# Side-chain swaps in a minibinder against a Strongyloidea SAM domain-containing protein

Target, a SAM domain-containing protein from Strongyloidea: MSQLVEPMLSFLANLDLLVWSNERVQRWVEEIGLGAYASNLTDSGVHGALIAQDDTFDSQAFALSLQMSPQDQHGRQVLEKHFAVLVSEYRTPAQLRHPVMVPPSTN

Starting 90-residue minibinder: SEEERRKDELKEEIMSLFKEIQALLSQLTDRRTRRRFRRRQMRLVKRSARAESVEELEGSVEAAEDMIADLEEAVAEAAAEEAAEEGEAN

Co-folded model of the target and the binder:
Amino acid sequence: MSQLVEPMLSFLANLDLLVWSNERVQRWVEEIGLGAYASNLTDSGVHGALIAQDDTFDSQAFALSLQMSPQDQHGRQVLEKHFAVLVSEYRTPAQLRHPVMVPPSTN
Amino acid sequence: SEEERRKDELKEEIMSLFKEIQALLSQLTDRRTRRRFRRRQMRLVKRSARAESVEELEGSVEAAEDMIADLEEAVAEAAAEEAAEEGEAN
Repeated sequence: MSQLVEPMLSFLANLDLLVWSNERVQRWVEEIGLGAYASNLTDSGVHGALIAQDDTFDSQAFALSLQMSPQDQHGRQVLEKHFAVLVSEYRTPAQLRHPVMVPPSTN
Repeated sequence: SEEERRKDELKEEIMSLFKEIQALLSQLTDRRTRRRFRRRQMRLVKRSARAESVEELEGSVEAAEDMIADLEEAVAEAAAEEAAEEGEAN
């Protein structure tokens, strides 16, 4: 049960990514410790579908959307690490086409 | 180095231009128009994030400036449309 609870909660959180609004993304930015930048996403076009589906939207693009100075290397490293975790469970790289990945949403 | 300093300057300029783009986007009331510009901004953000050379970064600055000009026009059109809608009683 404990083994299923932790992976299931992470899995369900990533299932929700596709439907995250811009405001939900702002909350995630706060959750990872970058709250000073979160409101800069307002009207930026960053939402969960972008993060989940667009593999050309990387952490550097995200940092630009957050208006994060290139000189804030610590903030960019924090973002990069958390972004990699967030997308690794949702964006399947081409070489990782798992034939039996449980679909995140089915009827 | 001098090239790295120039790249940093261009990245700061790009960030400043994106702030202006977001401010103009917030002035648009039509959701379809705003969505179209958000898509364009996002393509530009991704292009700018991958830019490595001074030439590529300068191209991103130009594209952002072009987008600002188009946004200023769209904001002006939206303001005119809102005034017309207030005067039009269907």

Binder helix 1 lay against target Asn40, Ser44, Leu64 and the loop from Gln67 to Pro70. Helix 2 covered the target's nonpolar Leu50, Phe57 and Ala61 and reached its acidic Asp43 and Asp54.

All structures and binding outcomes here were computed by a model, not measured. Each step applied swaps to the best binder so far, called the parent.

## 1. Arg38Leu and Met42Phe

Binder Arg38 had rested on target Asp43, and Met42 on target Leu50 and Phe57. The variant was a poorer predicted binder, with no reliable placement. Lost charge or excess aromatic bulk may have been responsible.

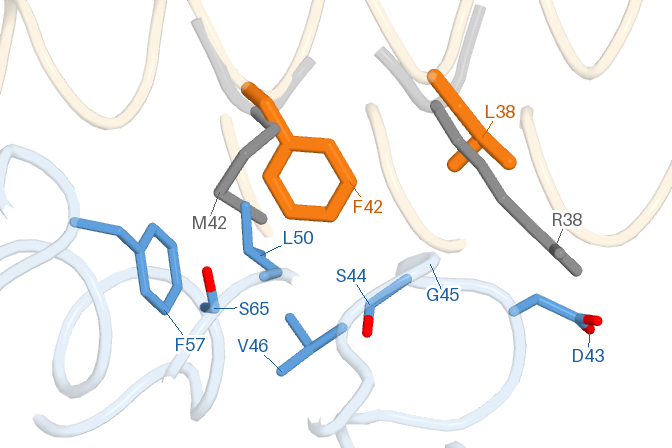
Met42Phe and Arg38Leu, with old side chains gray, new ones orange, and target residues including Asp43, Leu50 and Phe57 blue. Only one of the repeated predictions is pictured each time, with dashes for its possible hydrogen bonds; the description keeps to bonds found in a majority of the models.

## 2. Asp8Tyr, Glu12Arg and Leu25Ile

Binder Glu12 had hydrogen-bonded to target Ser69 and touched Pro70, while binder Asp8 and Leu25 grazed target Pro70 and Asp43, respectively. The swaps were predicted to weaken binding. The pose became uncertain, perhaps because larger side chains crowded the loop.

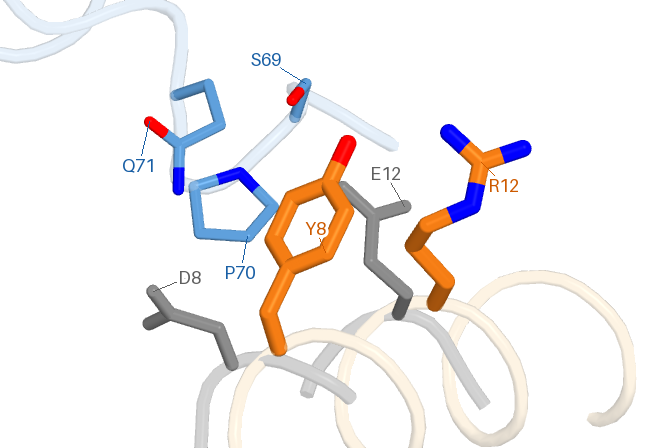
Glu12Arg and Asp8Tyr beside target Ser69, Pro70 and Gln71.

## 3. Arg34Thr and Arg38Tyr

Both binder arginines had met target Asp43, Arg34 through a salt bridge. By the model, this variant was less likely to bind. No dependable complex emerged, possibly because two positive charges had left an acidic patch.

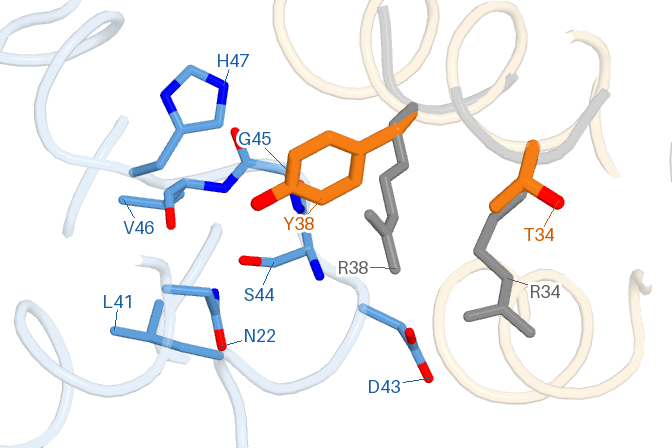
Arg38Tyr and Arg34Thr laid onto the parent's pose near target Asp43 and Ser44.

## 4. Val45Leu and Lys46Met

Binder Val45 had sat on target Ala61. Binder Lys46 had formed a salt bridge with target Asp54, hydrogen-bonded to Thr56 and leaned on Phe57. Predicted binding weakened, and placement was unclear. Methionine's lack of charge or leucine's extra bulk could account for this.

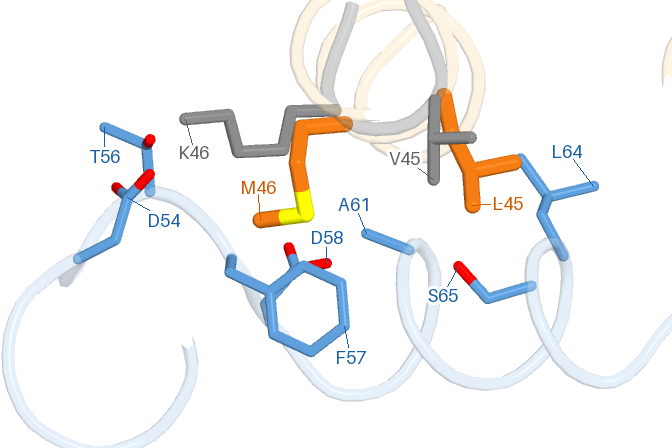
Lys46Met and Val45Leu overlaid on the parent's pose, with target Asp54, Thr56 and Ala61.

## 5. Lys19Glu, Val45Thr and Arg50Lys

Binder Lys19 and Val45 had touched target Gln67 and Ala61, respectively, and binder Arg50 had hydrogen-bonded to the target Thr56 backbone. The result was a poorer predicted binder. Its contacts were unresolved, though burying threonine's hydroxyl may have been costly.

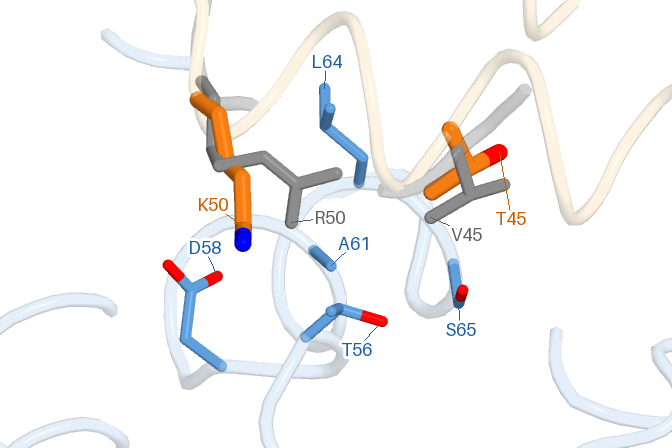
Val45Thr and Arg50Lys near target Thr56 and Ala61.

## 6. Glu12Asn, Met15Ile and Ser26Arg

Binder Glu12 had engaged target Ser69 and Pro70, binder Met15 had lain along target Gln67 to Ser69, and binder Ser26 had brushed target Asp43. This variant was far more likely to bind, by the model, and became the parent.

Binder Asn12 stayed against target Pro70 but hydrogen-bonded to Gln71. Binder Ile15 kept target Gln67 and Ser69 but left Met68. Binder Arg26 only skimmed target Ser39, Thr42 and Asp43, and binder Arg34 lost its salt bridge. Shorter side chains may have seated the loop better, and arginine may have complemented the acidic patch, but no swap was isolated.

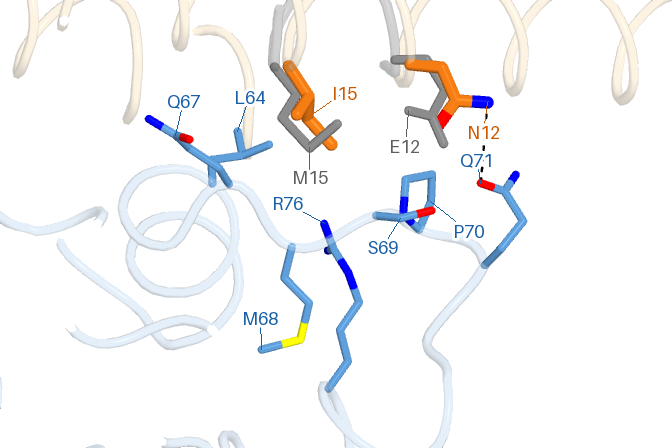
Met15Ile and Glu12Asn along target Gln67 to Gln71.

## 7. Val45Ser and Lys46Thr

Binder Val45 had covered target Ala61, and Lys46 had reached target Asp54, Thr56 and Phe57. The pair was predicted to weaken binding greatly, leaving no trustworthy pose. Short polar replacements probably sacrificed both nonpolar packing and the salt bridge.

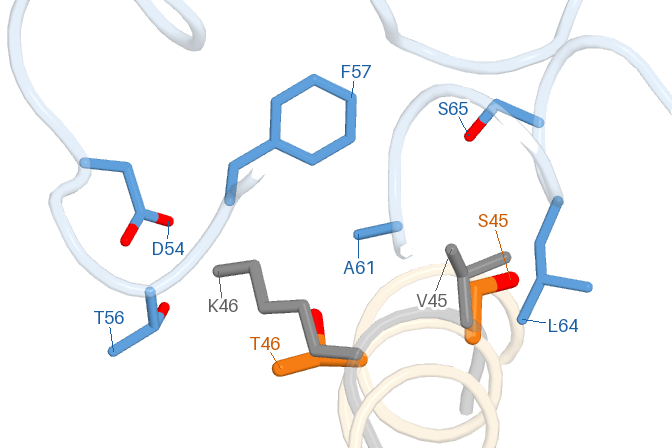
Lys46Thr and Val45Ser placed on the parent's pose beside target Asp54, Phe57 and Ala61.

## 8. Gln22His, Lys46His and Ala49Ser

Binder Gln22 had hydrogen-bonded to target Gln67 and the backbone of Asn40 and Thr42. Binder Lys46 had paired with target Asp54, and binder Ala49 had met target Gln60 and Ala61. A much poorer predicted binder resulted, with uncertain docking. Histidine, rigid and mostly neutral, perhaps replaced neither the amide nor the charge.

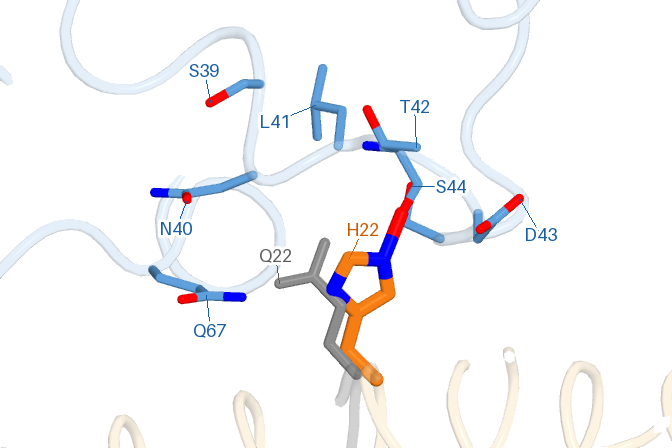
Gln22His among target Asn40, Thr42 and Gln67.

## 9. Lys19Glu and Met42Leu

Binder Lys19 had contacted target Gln67, and Met42 had covered target Leu50 and Phe57. The model rated the variant less likely to bind. Both replacements kept those partners, so the contacts did not explain the decline.

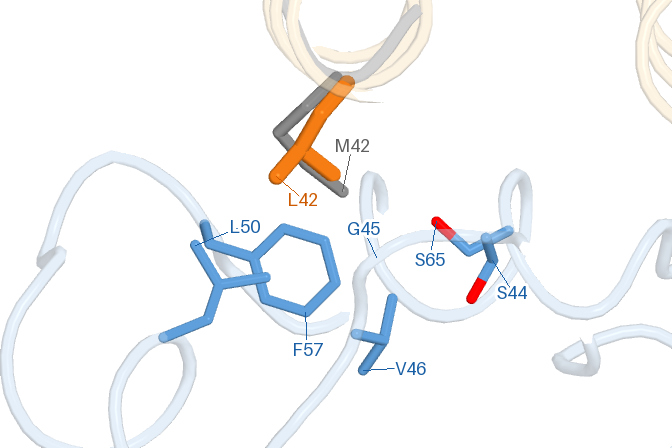
Met42Leu against target Leu50 and Phe57.

## 10. Lys46Arg and Ala49Gly

Binder Lys46 had bonded to target Asp54 and Thr56, while Ala49 sat against target Gln60 and Ala61. Predicted binding weakened sharply, and no firm pose remained. Retaining the charge was not enough: arginine may have fitted badly, or glycine may have removed packing and loosened the helix.

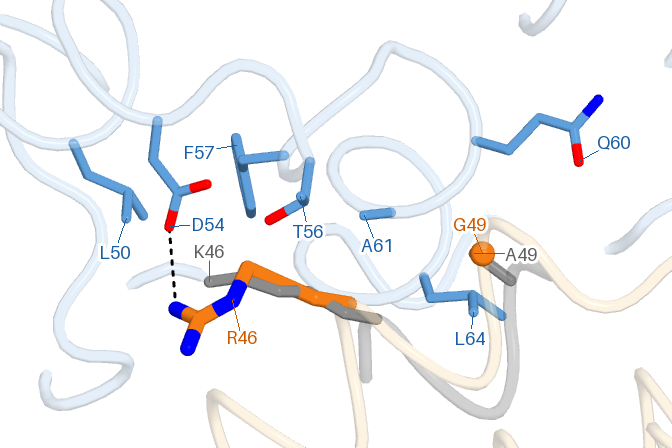
Lys46Arg and Ala49Gly with target Asp54, Thr56, Gln60 and Ala61.

## 11. Ile15Lys, Gln22Asp and Lys46Arg

Binder Ile15 had touched target Gln67 and Ser69, binder Gln22 the target backbone, and binder Lys46 target Asp54. The variant was far less likely to bind, by the model, and could not be placed reliably. Position 15 may have resisted a charge, and aspartate lacks glutamine's reach and hydrogen-bond donor.

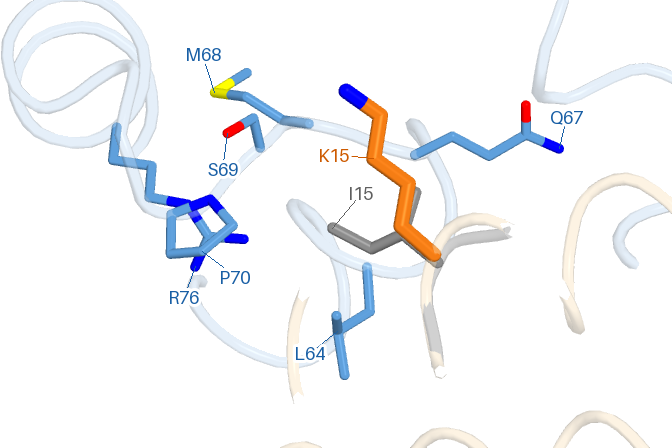
Ile15Lys superimposed on the parent's pose near target Leu64, Gln67 and Ser69.

## 12. Asn12Glu, Val45Ile and Ala49Val

Binder Asn12 had engaged target Pro70 and Gln71, while binder Val45 and Ala49 shared target Ala61. This was a far poorer predicted binder, without a settled pose. The starting design had accommodated Glu12, so crowding around target Ala61 plausibly contributed.

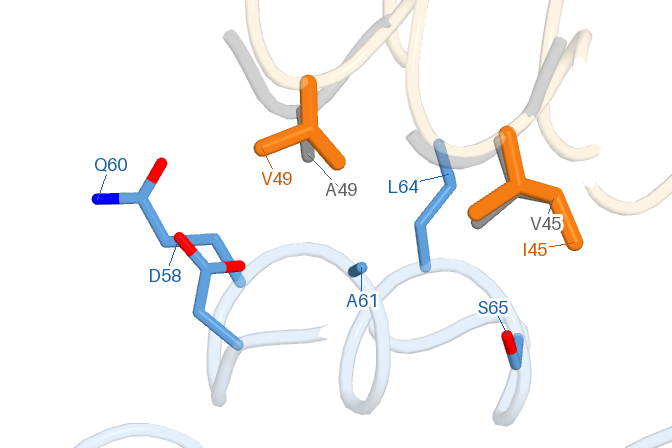
Ala49Val and Val45Ile facing target Gln60, Ala61 and Leu64.

## 13. Lys19Arg, Gln22Asn and Met42Gln

Binder Lys19 had met target Gln67, binder Gln22 the target backbone, and binder Met42 target Leu50 and Phe57. The swaps were predicted to weaken binding severely, and the arrangement was uncertain. Asparagine may have fallen short of the backbone, while polar glutamine probably suited the hydrophobic patch poorly.

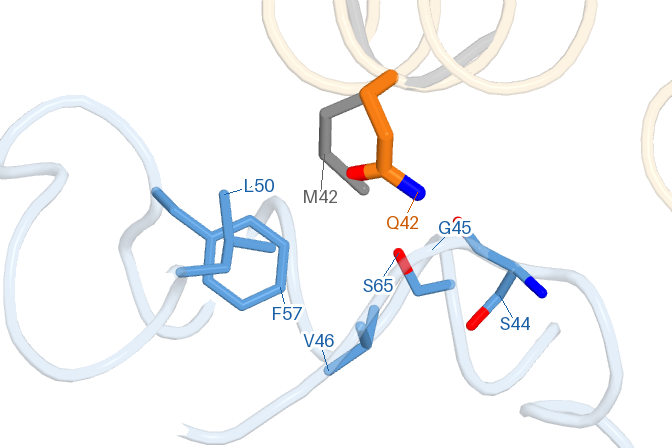
Met42Gln laid onto the parent's pose at target Leu50 and Phe57.

## 14. Lys11Leu and Asp70Glu

Binder Lys11 had rested on target Pro70, whereas binder Asp70, in helix 3, had no consistent target contact. The variant was a better predicted binder and became the parent.

Binder Leu11 remained on target Pro70, and Glu70 still had no steady target partner. Binder Asp8 now also pressed against the proline, binder Asn12 gained a hydrogen bond to target Ser69, and binder Phe18 lost contact with target Leu64. A nonpolar partner for the proline ring seemed the likelier cause, although the swaps were not separated.

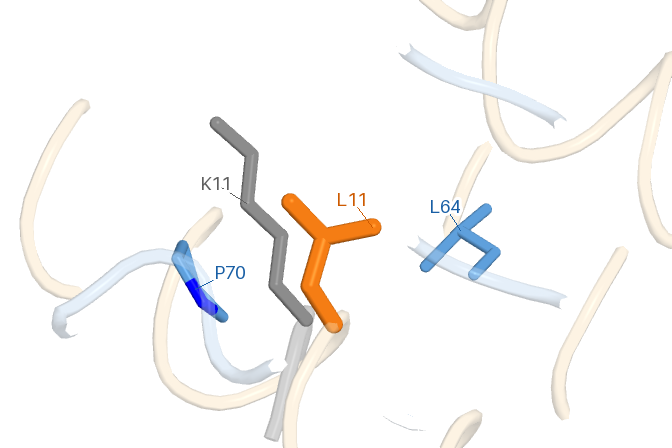
Lys11Leu with target Leu64 and Pro70.

## 15. Val45Ile and Ala49Leu

Both binder residues had lain against target Ala61, with Ala49 also touching target Gln60. By the model, binding became far less likely. No credible pose was found, suggesting, as in step 12, too little room to enlarge both side chains.

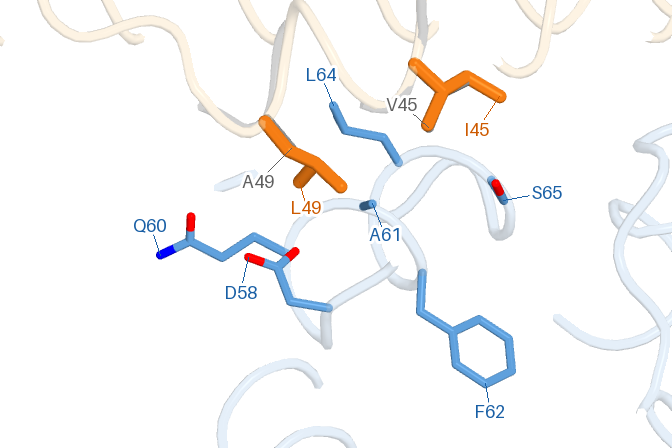
Ala49Leu and Val45Ile overlaid on the parent's pose against target Gln60, Ala61 and Leu64.

## 16. Asn12Asp and Arg38Lys

Binder Asn12 had hydrogen-bonded to target Ser69 and Gln71 and touched Pro70, while binder Arg38 lay on target Asp43. Predicted binding was essentially unchanged, and the parent was retained. Binder Asp12 kept only the bond to target Ser69, binder Lys38 stayed on target Asp43, and binder Gln22 lost its bond to target Thr42. Preserving size at 12 and charge at 38 may have sufficed.

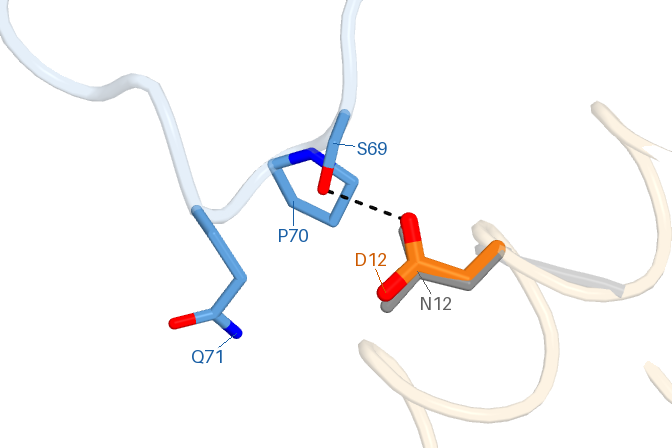
Asn12Asp beside target Ser69, Pro70 and Gln71.

## The best design and what the target favors

The best design came from step 14 and was a far better predicted binder than the start. It carried Lys11Leu, Glu12Asn, Met15Ile, Ser26Arg and Asp70Glu.

Final sequence: SEEERRKDELLNEIISLFKEIQALLRQLTDRRTRRRFRRRQMRLVKRSARAESVEELEGSVEAAEDMIAELEEAVAEAAAEEAAEEGEAN

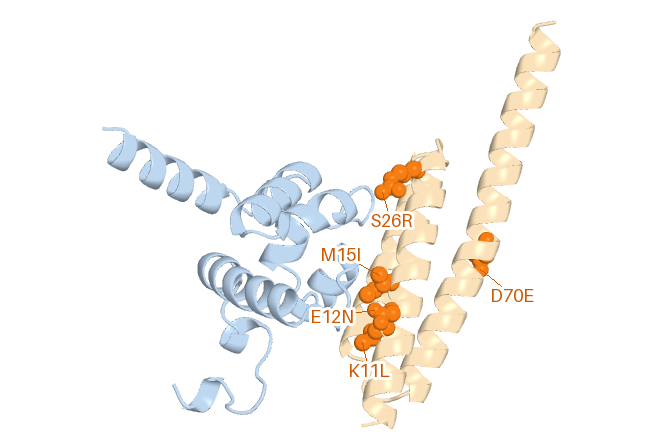
The final complex, with the target pale blue, the binder pale orange and side chains that differ from the start as orange spheres.

On binder helix 1, the predictions favored nonpolar Leu11 against target Pro70, a short polar residue at 12 for target Ser69, and branched, nonpolar Ile15, which finally packed against target Leu64 and Gln67. They also favored keeping the long amide of binder Gln22 at the target Asn40 and Thr42 backbone. Positive side chains appeared to suit target Asp43, which in the final design formed a salt bridge with binder Arg26 and touched binder Arg38.

On binder helix 2, the predictions favored the original residues: flexible, nonpolar Met42 over target Leu50 and Phe57, Lys46 reaching target Asp54 and Thr56, and compact Val45 and Ala49 around target Ala61. Every variant altering one of these four was a poorer predicted binder. Because swaps always came in groups, individual preferences remain inferences, but the predictions argued against added bulk or polarity at binder positions 42, 45 and 49, and against replacing binder Gln22 or Lys46, even with close relatives.